User: The target is a DUF3024 domain-containing protein: MMRSAAMTSANLRLSPHPNDLDRKRIERGLENRKRYRYVSPLVKATAGGYHISSPCCSRNIDPEGGIVDVALLIHEVDTGRWQLYAREHAARRWGLHSIHEKLSDALEEINLDPERIFWQ

The starting nanobody, numbered sequentially, is: EVQLVESGGGLVQPGGSLRLSCAASGVTFSNYLMGWFRQAPGKGREFVATHLNPYYPDRTNYADSVKGRFTISRDNAGNSVYLQMNSLRAEDTAVYYCLFQDLYISDGSGPKRYWGQGTQVTVSS

Here is the predicted structure of the unmutated complex.
């Protein structure tokens, strides 16, 4: 007797993210970033993942300070992979930057930031 | 409207090779994550491979079960994505689906994904 793919898919559709343990793990992992270590990033739960922002001393245009978007991390339950999005501030959108097998790999990309995309 | 057409499936003996193709129409040039998923009878849809945007250094991701045997590639001029499958095994038997996912998420919406109708790969043992 063949089993329905719908039953199997329904059992596997629940995402383990967001959760508070991994939110705190991300906060701690961001302490290893190369730049902007003088501020404390904010990690907030969002659907399917985590939204990273930073209290501002934006060099661009924020004379009063504020919160700027840094990264969006989405765990895709169907792939088991992490999608790392970078903020395109002028267009007010998230662009898919890279895909990682492990959360730690995505955090390393954010922390090293060789292209200066996340910590501008 | 985006339309995806897969081809290249068929029956093959274990150890053999197949090359799957997916041609896209109605897409904007090079603005998509492209990939392959598969679904075996009685199983859920499983990730196989993805290829991210050709304007960045090529970034490919593979499921552990296919690493070293499968290679994803894309043709930017033709809006096509390919899957070279070598050293095929019985457990690779599945319907293979092409995926295009929009690279961008606007505030207030999720990523847009487009799926093909699938092509059957059967590895008889």
């Amino acid at each position: 007797m063949m089993r329905s793919a719908a039953m199997t898919s329904a059992n596997l559709r629940l995402s383990p993210h967001p959760n508070d343990l991994d939110r705190k793990r991300i906060e701690r992992g961001l302490e290893n970033r190369k730049r902007y270590r003088y501020v404390s990033p904010l990690v907030k739960a969002t659907a399917g993942g985590y939204h990273i922002s930073s209290p501002c001393c934006s060099r661009n245009i924020d004379p009063e300070g504020g919160i700027v978007d840094v990264a969006l991390l989405i765990h895709e339950v169907d792939t088991g992979r992490w999608q790392l999005y970078a903020r395109e501030h002028a267009a007010r959108r998230w662009g898919l930057h890279s895909i990682h097998e492990k959360l730690s790999d995505a955090l390393e990309e954010i922390n090293l930031d060789p292209e200066r995309i996340f910590w501008q | 409207e985006v339309q995806l057409v897969e081809s290249g499936g068929g029956l093959v003996q274990p150890g053999g090779s197949l090359r799957l193709s997916c041609a896209a129409s109605g897409v904007t040039f090079s603005n998509y994550l492209m990939g392959w998923f598969r679904q075996a009878p009685g199983k859920g849809r499983e990730f196989v491979a993805t290829h991210l945007n050709p304007y960045y250094p090529d970034r490919t991701n593979y499921a552990d079960s296919v690493k070293g045997r499968f290679t994803i590639s894309r043709d930017n001029a033709g809006n096509s994505v390919y899957l070279q499958m070598n050293s095929l095994r019985a457990e690779d038997t599945a319907v293979y689906y092409c995926l295009f996912q929009d690279l961008y998420i606007s505030d207030g919406s999720g990523p847009k994904r487009y799926w093909g109708q699938g092509t059957q790969v059967t590895v008889s043992s």

Advisor: All structures and binding changes here are computed, and none has been checked by measurement.

User: What does Leu52→Tyr/Ile105→Lys/Arg113→Pro do to the nanobody?

Advisor: It is predicted to weaken binding greatly, leaving no reliable pose. Originally, CDR2's Leu52 touches target Leu96, while in CDR3, Ile105 lies against target Tyr85 and Arg113 forms a salt bridge with target Glu76. Proline cannot keep that bridge, and lysine brings charge to a hydrophobic contact, but their effects cannot be separated.

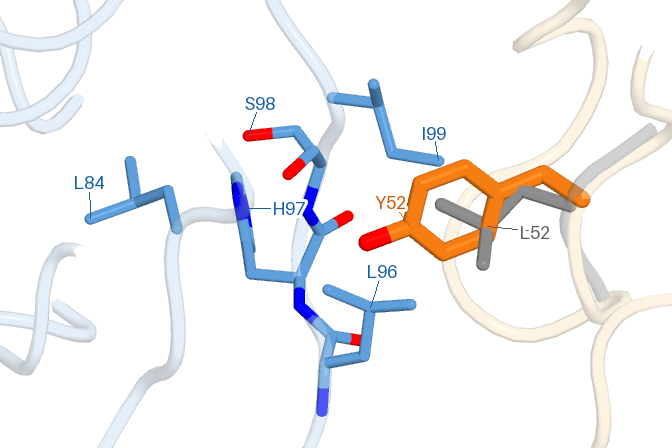
Leu52→Tyr laid onto the earlier pose near target Leu96 and Ile99, with the old side chain gray, the new orange and target residues blue. The close-ups each come from a single predicted structure, whose polar contacts are dashed; the discussion ignores those that don't recur across predictions.

User: What about Leu33→Ser/Ser106→Pro/Asp107→Glu?

Advisor: A large loss is predicted, with no trustworthy pose. Serine probably cannot replace CDR1's Leu33 against target Leu96 and Ile99. Ser106 has no steady contact, but proline could distort CDR3, and glutamate lengthens the side chain that pairs with target Arg87.

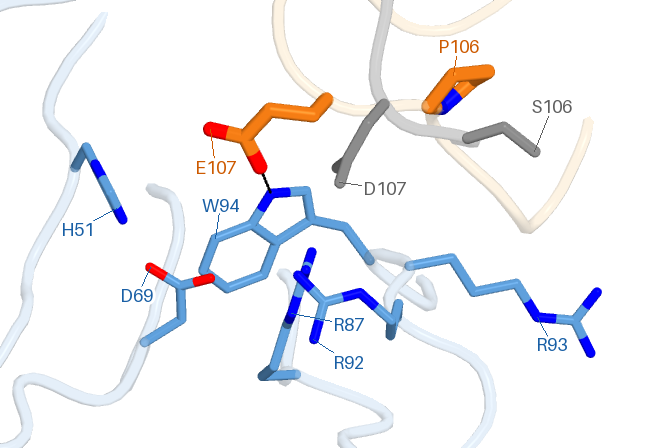
Asp107→Glu/Ser106→Pro near target Arg87 and Trp94.

User: And Ile105→Val/Asp107→Leu/Arg113→Lys?

Advisor: This is predicted to bind better and becomes the working design. Val105 keeps the contact with target Tyr85 and the backbone hydrogen bonding with Trp94. Leu107 trades the Arg87 salt bridge for packing against target His51, Leu72 and Trp94, while Lys113 reaches target Asp78 as well as Glu76. Binder Tyr104 also leaves target Glu88 and hydrogen-bonds to Arg93. Burying leucine may help, though no edit is isolated.

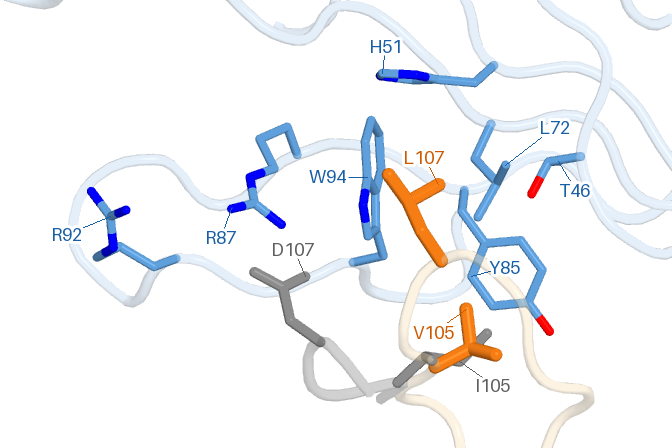
Ile105→Val/Asp107→Leu near target His51, Leu72, Tyr85 and Trp94.

User: How does Leu103→Phe/Tyr104→Phe/Gly108→Tyr fare in CDR3?

Advisor: It is predicted to bind much worse. Phe103 keeps its backbone pairing with target Leu96 and adds contact with Gly95. Phe104 stays against target Arg93 but loses its hydrogen bond. Tyr108 forfeits the backbone hydrogen bond to target Thr46, which may depend on glycine's flexibility.

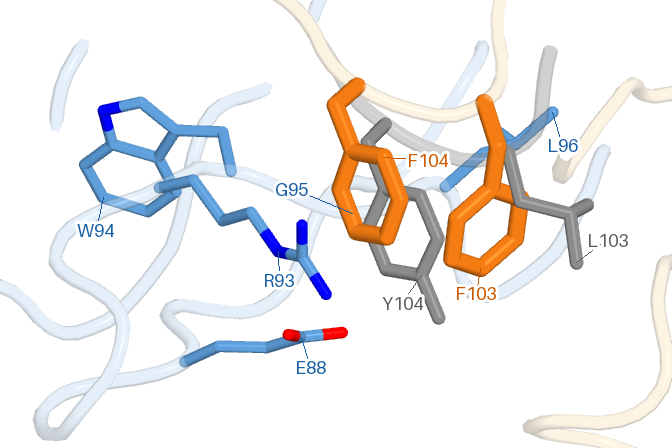
Tyr104→Phe/Leu103→Phe beside target Arg93, Gly95 and Leu96.

User: What happens with Leu52→Ser/Gln101→Tyr/Leu107→Gln?

Advisor: The prediction is a large loss, without a dependable pose. CDR3's Gln101 hydrogen-bonds to target Gln83 and Tyr85, where a bulky ring may not fit. Both leucines also give way to polar residues, plausibly poorer partners for the target's Leu96 and Leu72.

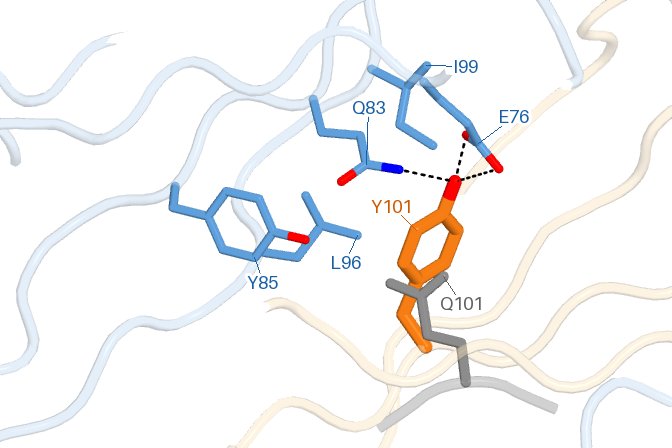
Gln101→Tyr near target Gln83 and Tyr85.

User: And Thr50→Asp/Leu103→Tyr/Leu107→Phe?

Advisor: Binding is predicted to weaken sharply. In CDR2, position 50 goes from grazing target Ile99 to a salt bridge with Arg81, and Tyr103 adds a hydrogen bond to target Leu96's backbone. Phe107, however, loses leucine's contacts, perhaps because the ring is too large. New polar bonds need not improve the whole interface.

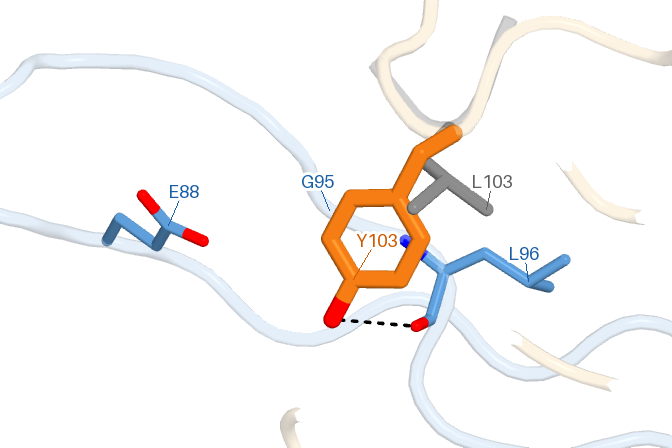
Leu103→Tyr near target Gly95 and Leu96.

User: What does Thr50→Ile/Arg59→Glu/Gln101→Val do?

Advisor: It is predicted to bind far worse, and its placement is uncertain. Valine cannot reproduce Gln101's side-chain hydrogen bonds. Glutamate reverses the charge of CDR2's Arg59, which bonds to target His97's backbone, and isoleucine adds bulk near target Ile99. Any could contribute.

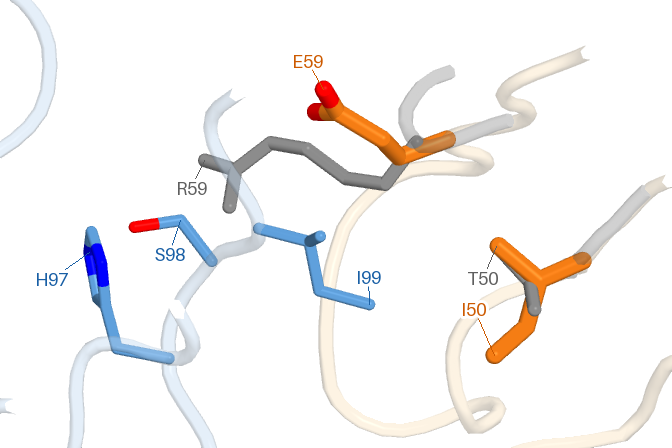
Arg59→Glu/Thr50→Ile laid onto the earlier pose near target His97 and Ile99.

User: How about Arg59→Tyr/Tyr104→Arg/Val105→Ser?

Advisor: A large loss is predicted, in a different pose. Tyr59 leaves target His97 for Thr46, Ala47, Leu72 and Ile74. Arg104 only brushes target Arg81, and Ser105 holds neither Tyr85 nor Trp94. CDR3's pairing with the target strand appears disrupted.

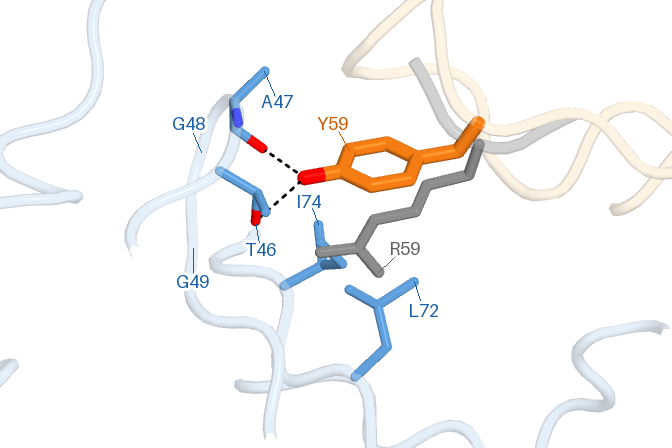
Arg59→Tyr near target Thr46, Ala47, Leu72 and Ile74, with the old binder laid onto the new pose.

User: And Val105→Ser alone?

Advisor: By itself it is predicted to weaken binding greatly, and no convincing pose emerges. Valine and isoleucine both cover target Tyr85 and favor strand geometry, which probably supports the backbone pairing with Trp94. Small, polar serine offers less of either.

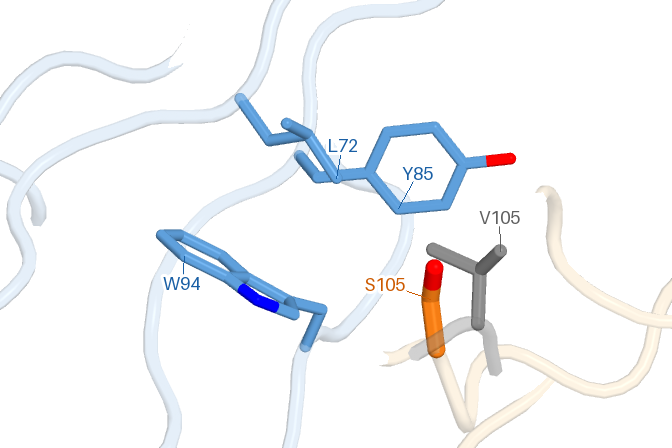
Val105→Ser near target Tyr85 and Trp94.

User: What about Gly110→Leu?

Advisor: This edit is predicted to strengthen binding and joins the working design. Glycine at this CDR3 position has no steady contact, whereas leucine reaches Ala47 in a target loop, probably burying extra nonpolar surface. In this model, binder Leu107 rests against target Thr46 and His51.

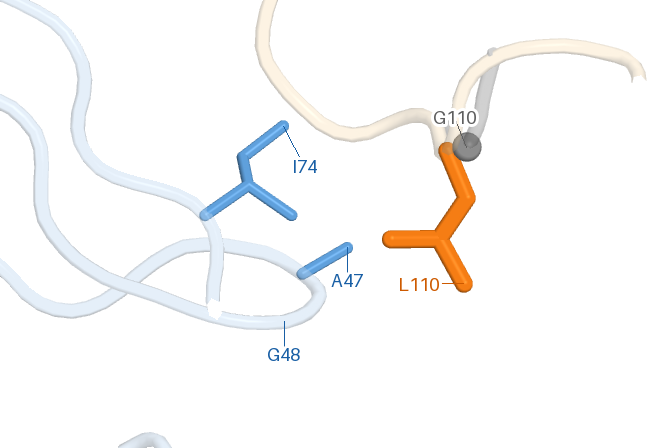
Gly110→Leu near target Ala47 and Ile74.

User: And Leu107→Val?

Advisor: Predicted binding is essentially unchanged, so leucine stays. Valine contacts target His51, Leu72 and Trp94, while binder Arg59 loses a hydrogen bond to target His97. Either aliphatic side chain seems to suit this patch.

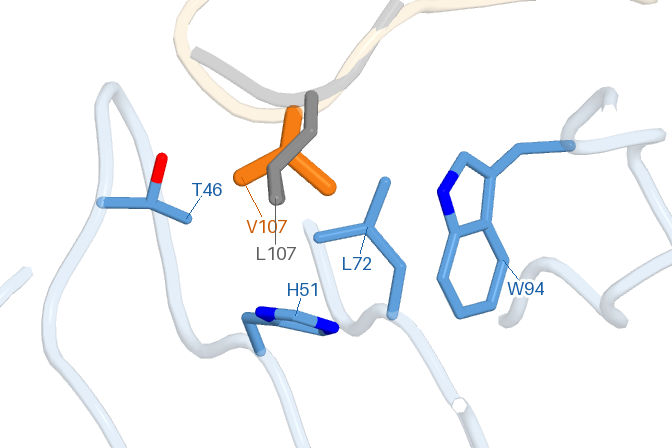
Leu107→Val among target Thr46, His51, Leu72 and Trp94.

User: What comes of Leu33→Trp/Leu103→Asp/Leu107→Asn?

Advisor: A large predicted loss, with no reliable placement. Binder Leu33 and Leu103 both touch target Leu96, so tryptophan may crowd that spot while aspartate puts charge against it. Asparagine also removes leucine's nonpolar surface beside target Thr46 and His51.

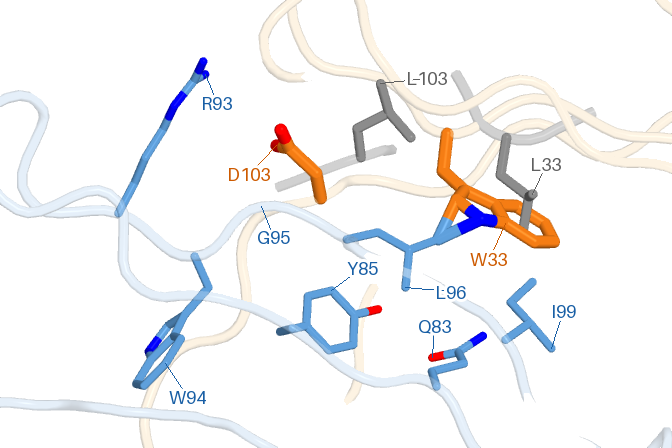
Leu103→Asp/Leu33→Trp near target Leu96 and Ile99.

User: Next, Leu52→Pro/Val105→Ile/Leu107→Asp?

Advisor: This is predicted to bind much worse, and the pose shifts. Ile105 keeps valine's contacts, and Asp107 regains the salt bridge to target Arg87 while hydrogen-bonding to Trp94. But Pro52 loses target Leu96, and hydrogen bonds from binder Arg59, Tyr104 and Gly108 disappear. Proline may reshape CDR2, though the lost Leu107 packing could also matter.

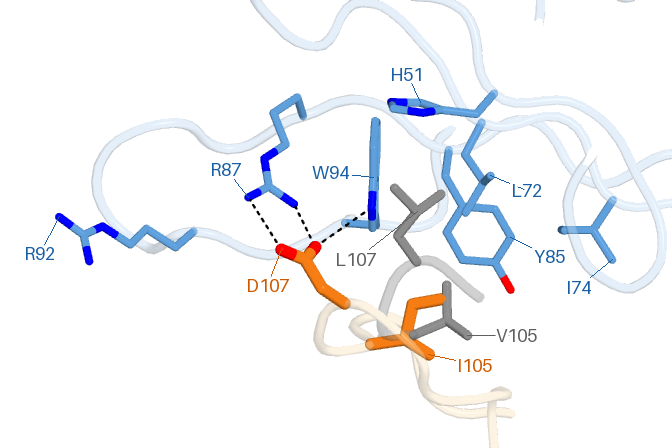
Val105→Ile/Leu107→Asp near target Tyr85, Arg87 and Trp94.

User: And Leu33→Val/Leu107→Phe/Gly108→Pro?

Advisor: Binding is predicted to weaken greatly, with the pose left uncertain. Valine shortens the reach toward target Leu96 and Ile99, phenylalanine adds bulk by His51, and proline restricts the backbone where Gly108 bonds to target Thr46. The cause is unresolved.

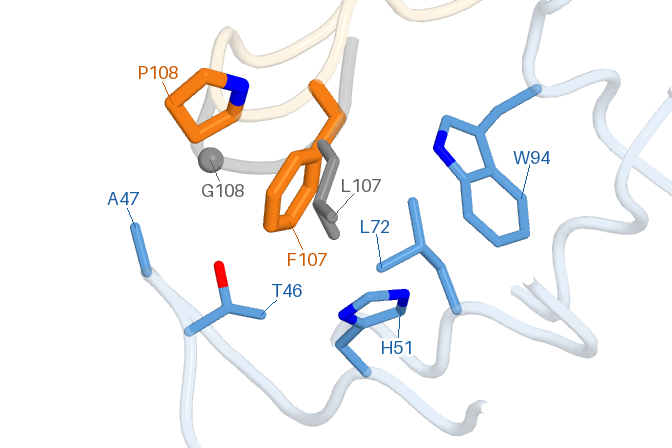
Leu107→Phe/Gly108→Pro near target Thr46 and His51.

User: What about Tyr56→Lys/Arg59→Asn/Tyr104→Phe?

Advisor: This gives a predicted gain, and all three edits enter the working design. CDR2's position 56 has no steady contact before or after, and Asn59 gives up arginine's contacts with target His97. Phe104 remains against target Arg93 and Gly95 without tyrosine's hydrogen bond. The contacts do not explain the gain, but suggest those hydrogen bonds are dispensable.

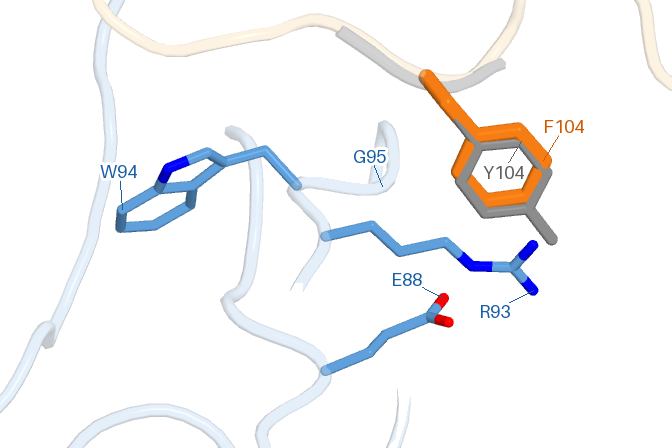
Tyr104→Phe beside target Arg93 and Gly95.

User: How does Leu103→Ile/Leu107→Asn/Lys113→Asn fare?

Advisor: It is predicted to bind far worse. Ile103 preserves the contacts with target Leu96, but Asn107 swaps packing for a hydrogen bond to target Trp94, and binder Gly108 releases target Thr46. Neutral Asn113 loses the salt bridges to target Glu76 and Asp78. The asparagines are the likelier causes.

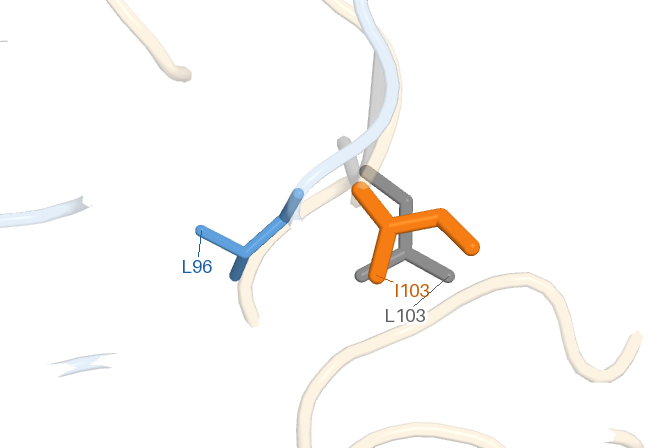
Leu103→Ile beside target Leu96.

User: And Leu33→Met/Leu107→Tyr/Gly108→Arg?

Advisor: A large loss is predicted. Met33 keeps target Leu96 but not Ile99, Tyr107 only grazes target Trp94, and Arg108 trades the Thr46 hydrogen bond for contact with target His51. Despite new packing elsewhere, framework contacts with target Asp78, Thr79 and Ile99 are lost, suggesting the bulkier loop seats the nanobody less well.

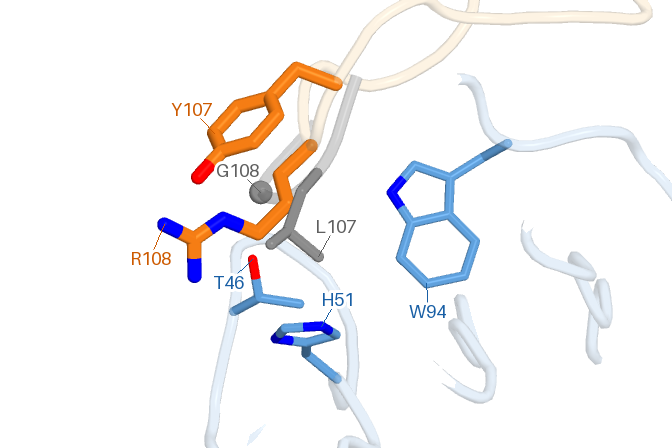
Leu107→Tyr/Gly108→Arg near target Thr46, His51 and Trp94, with the old binder laid onto the new pose.

User: Which design is best overall, and what does this target want?

Advisor: The best carries Tyr56→Lys/Arg59→Asn/Tyr104→Phe/Ile105→Val/Asp107→Leu/Gly110→Leu/Arg113→Lys. It is predicted to bind far better than the start, with a confidently modelled interface: EVQLVESGGGLVQPGGSLRLSCAASGVTFSNYLMGWFRQAPGKGREFVATHLNPYKPDNTNYADSVKGRFTISRDNAGNSVYLQMNSLRAEDTAVYYCLFQDLFVSLGSLPKKYWGQGTQVTVSS

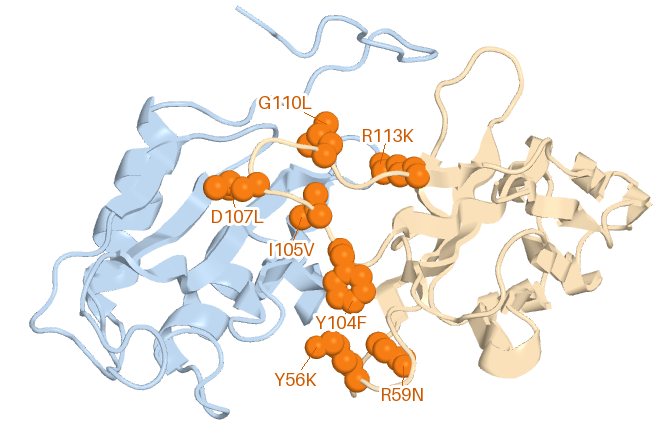
The final complex, with the target pale blue, the binder pale orange and side chains that differ from the start as orange spheres.

The predictions favor a CDR3 whose backbone at 103 and 105 pairs with the target strand at Leu96 and Trp94. They favor valine or isoleucine at 105 against target Tyr85, an aromatic ring at 104 over Arg93 and Gly95, leucine or valine at 107 by His51, and leucine at 110 against Ala47.

Binder leucines 33, 52 and 103 surround target Leu96. Gln101 hydrogen-bonds to target Gln83 and Tyr85, Gly108 to Thr46, and a positive residue at 113 meets target Glu76 and Asp78. Framework Phe37, Phe47 and Tyr62 hold the target's Asp78 to Arg81 stretch.

The clearest thing to avoid is serine at 105. The predictions also disfavor polar or aromatic residues at 107, replacing Gly108 or Gln101, disturbing the leucines around target Leu96, and removing the charge at 113, although those warnings rest on combined edits.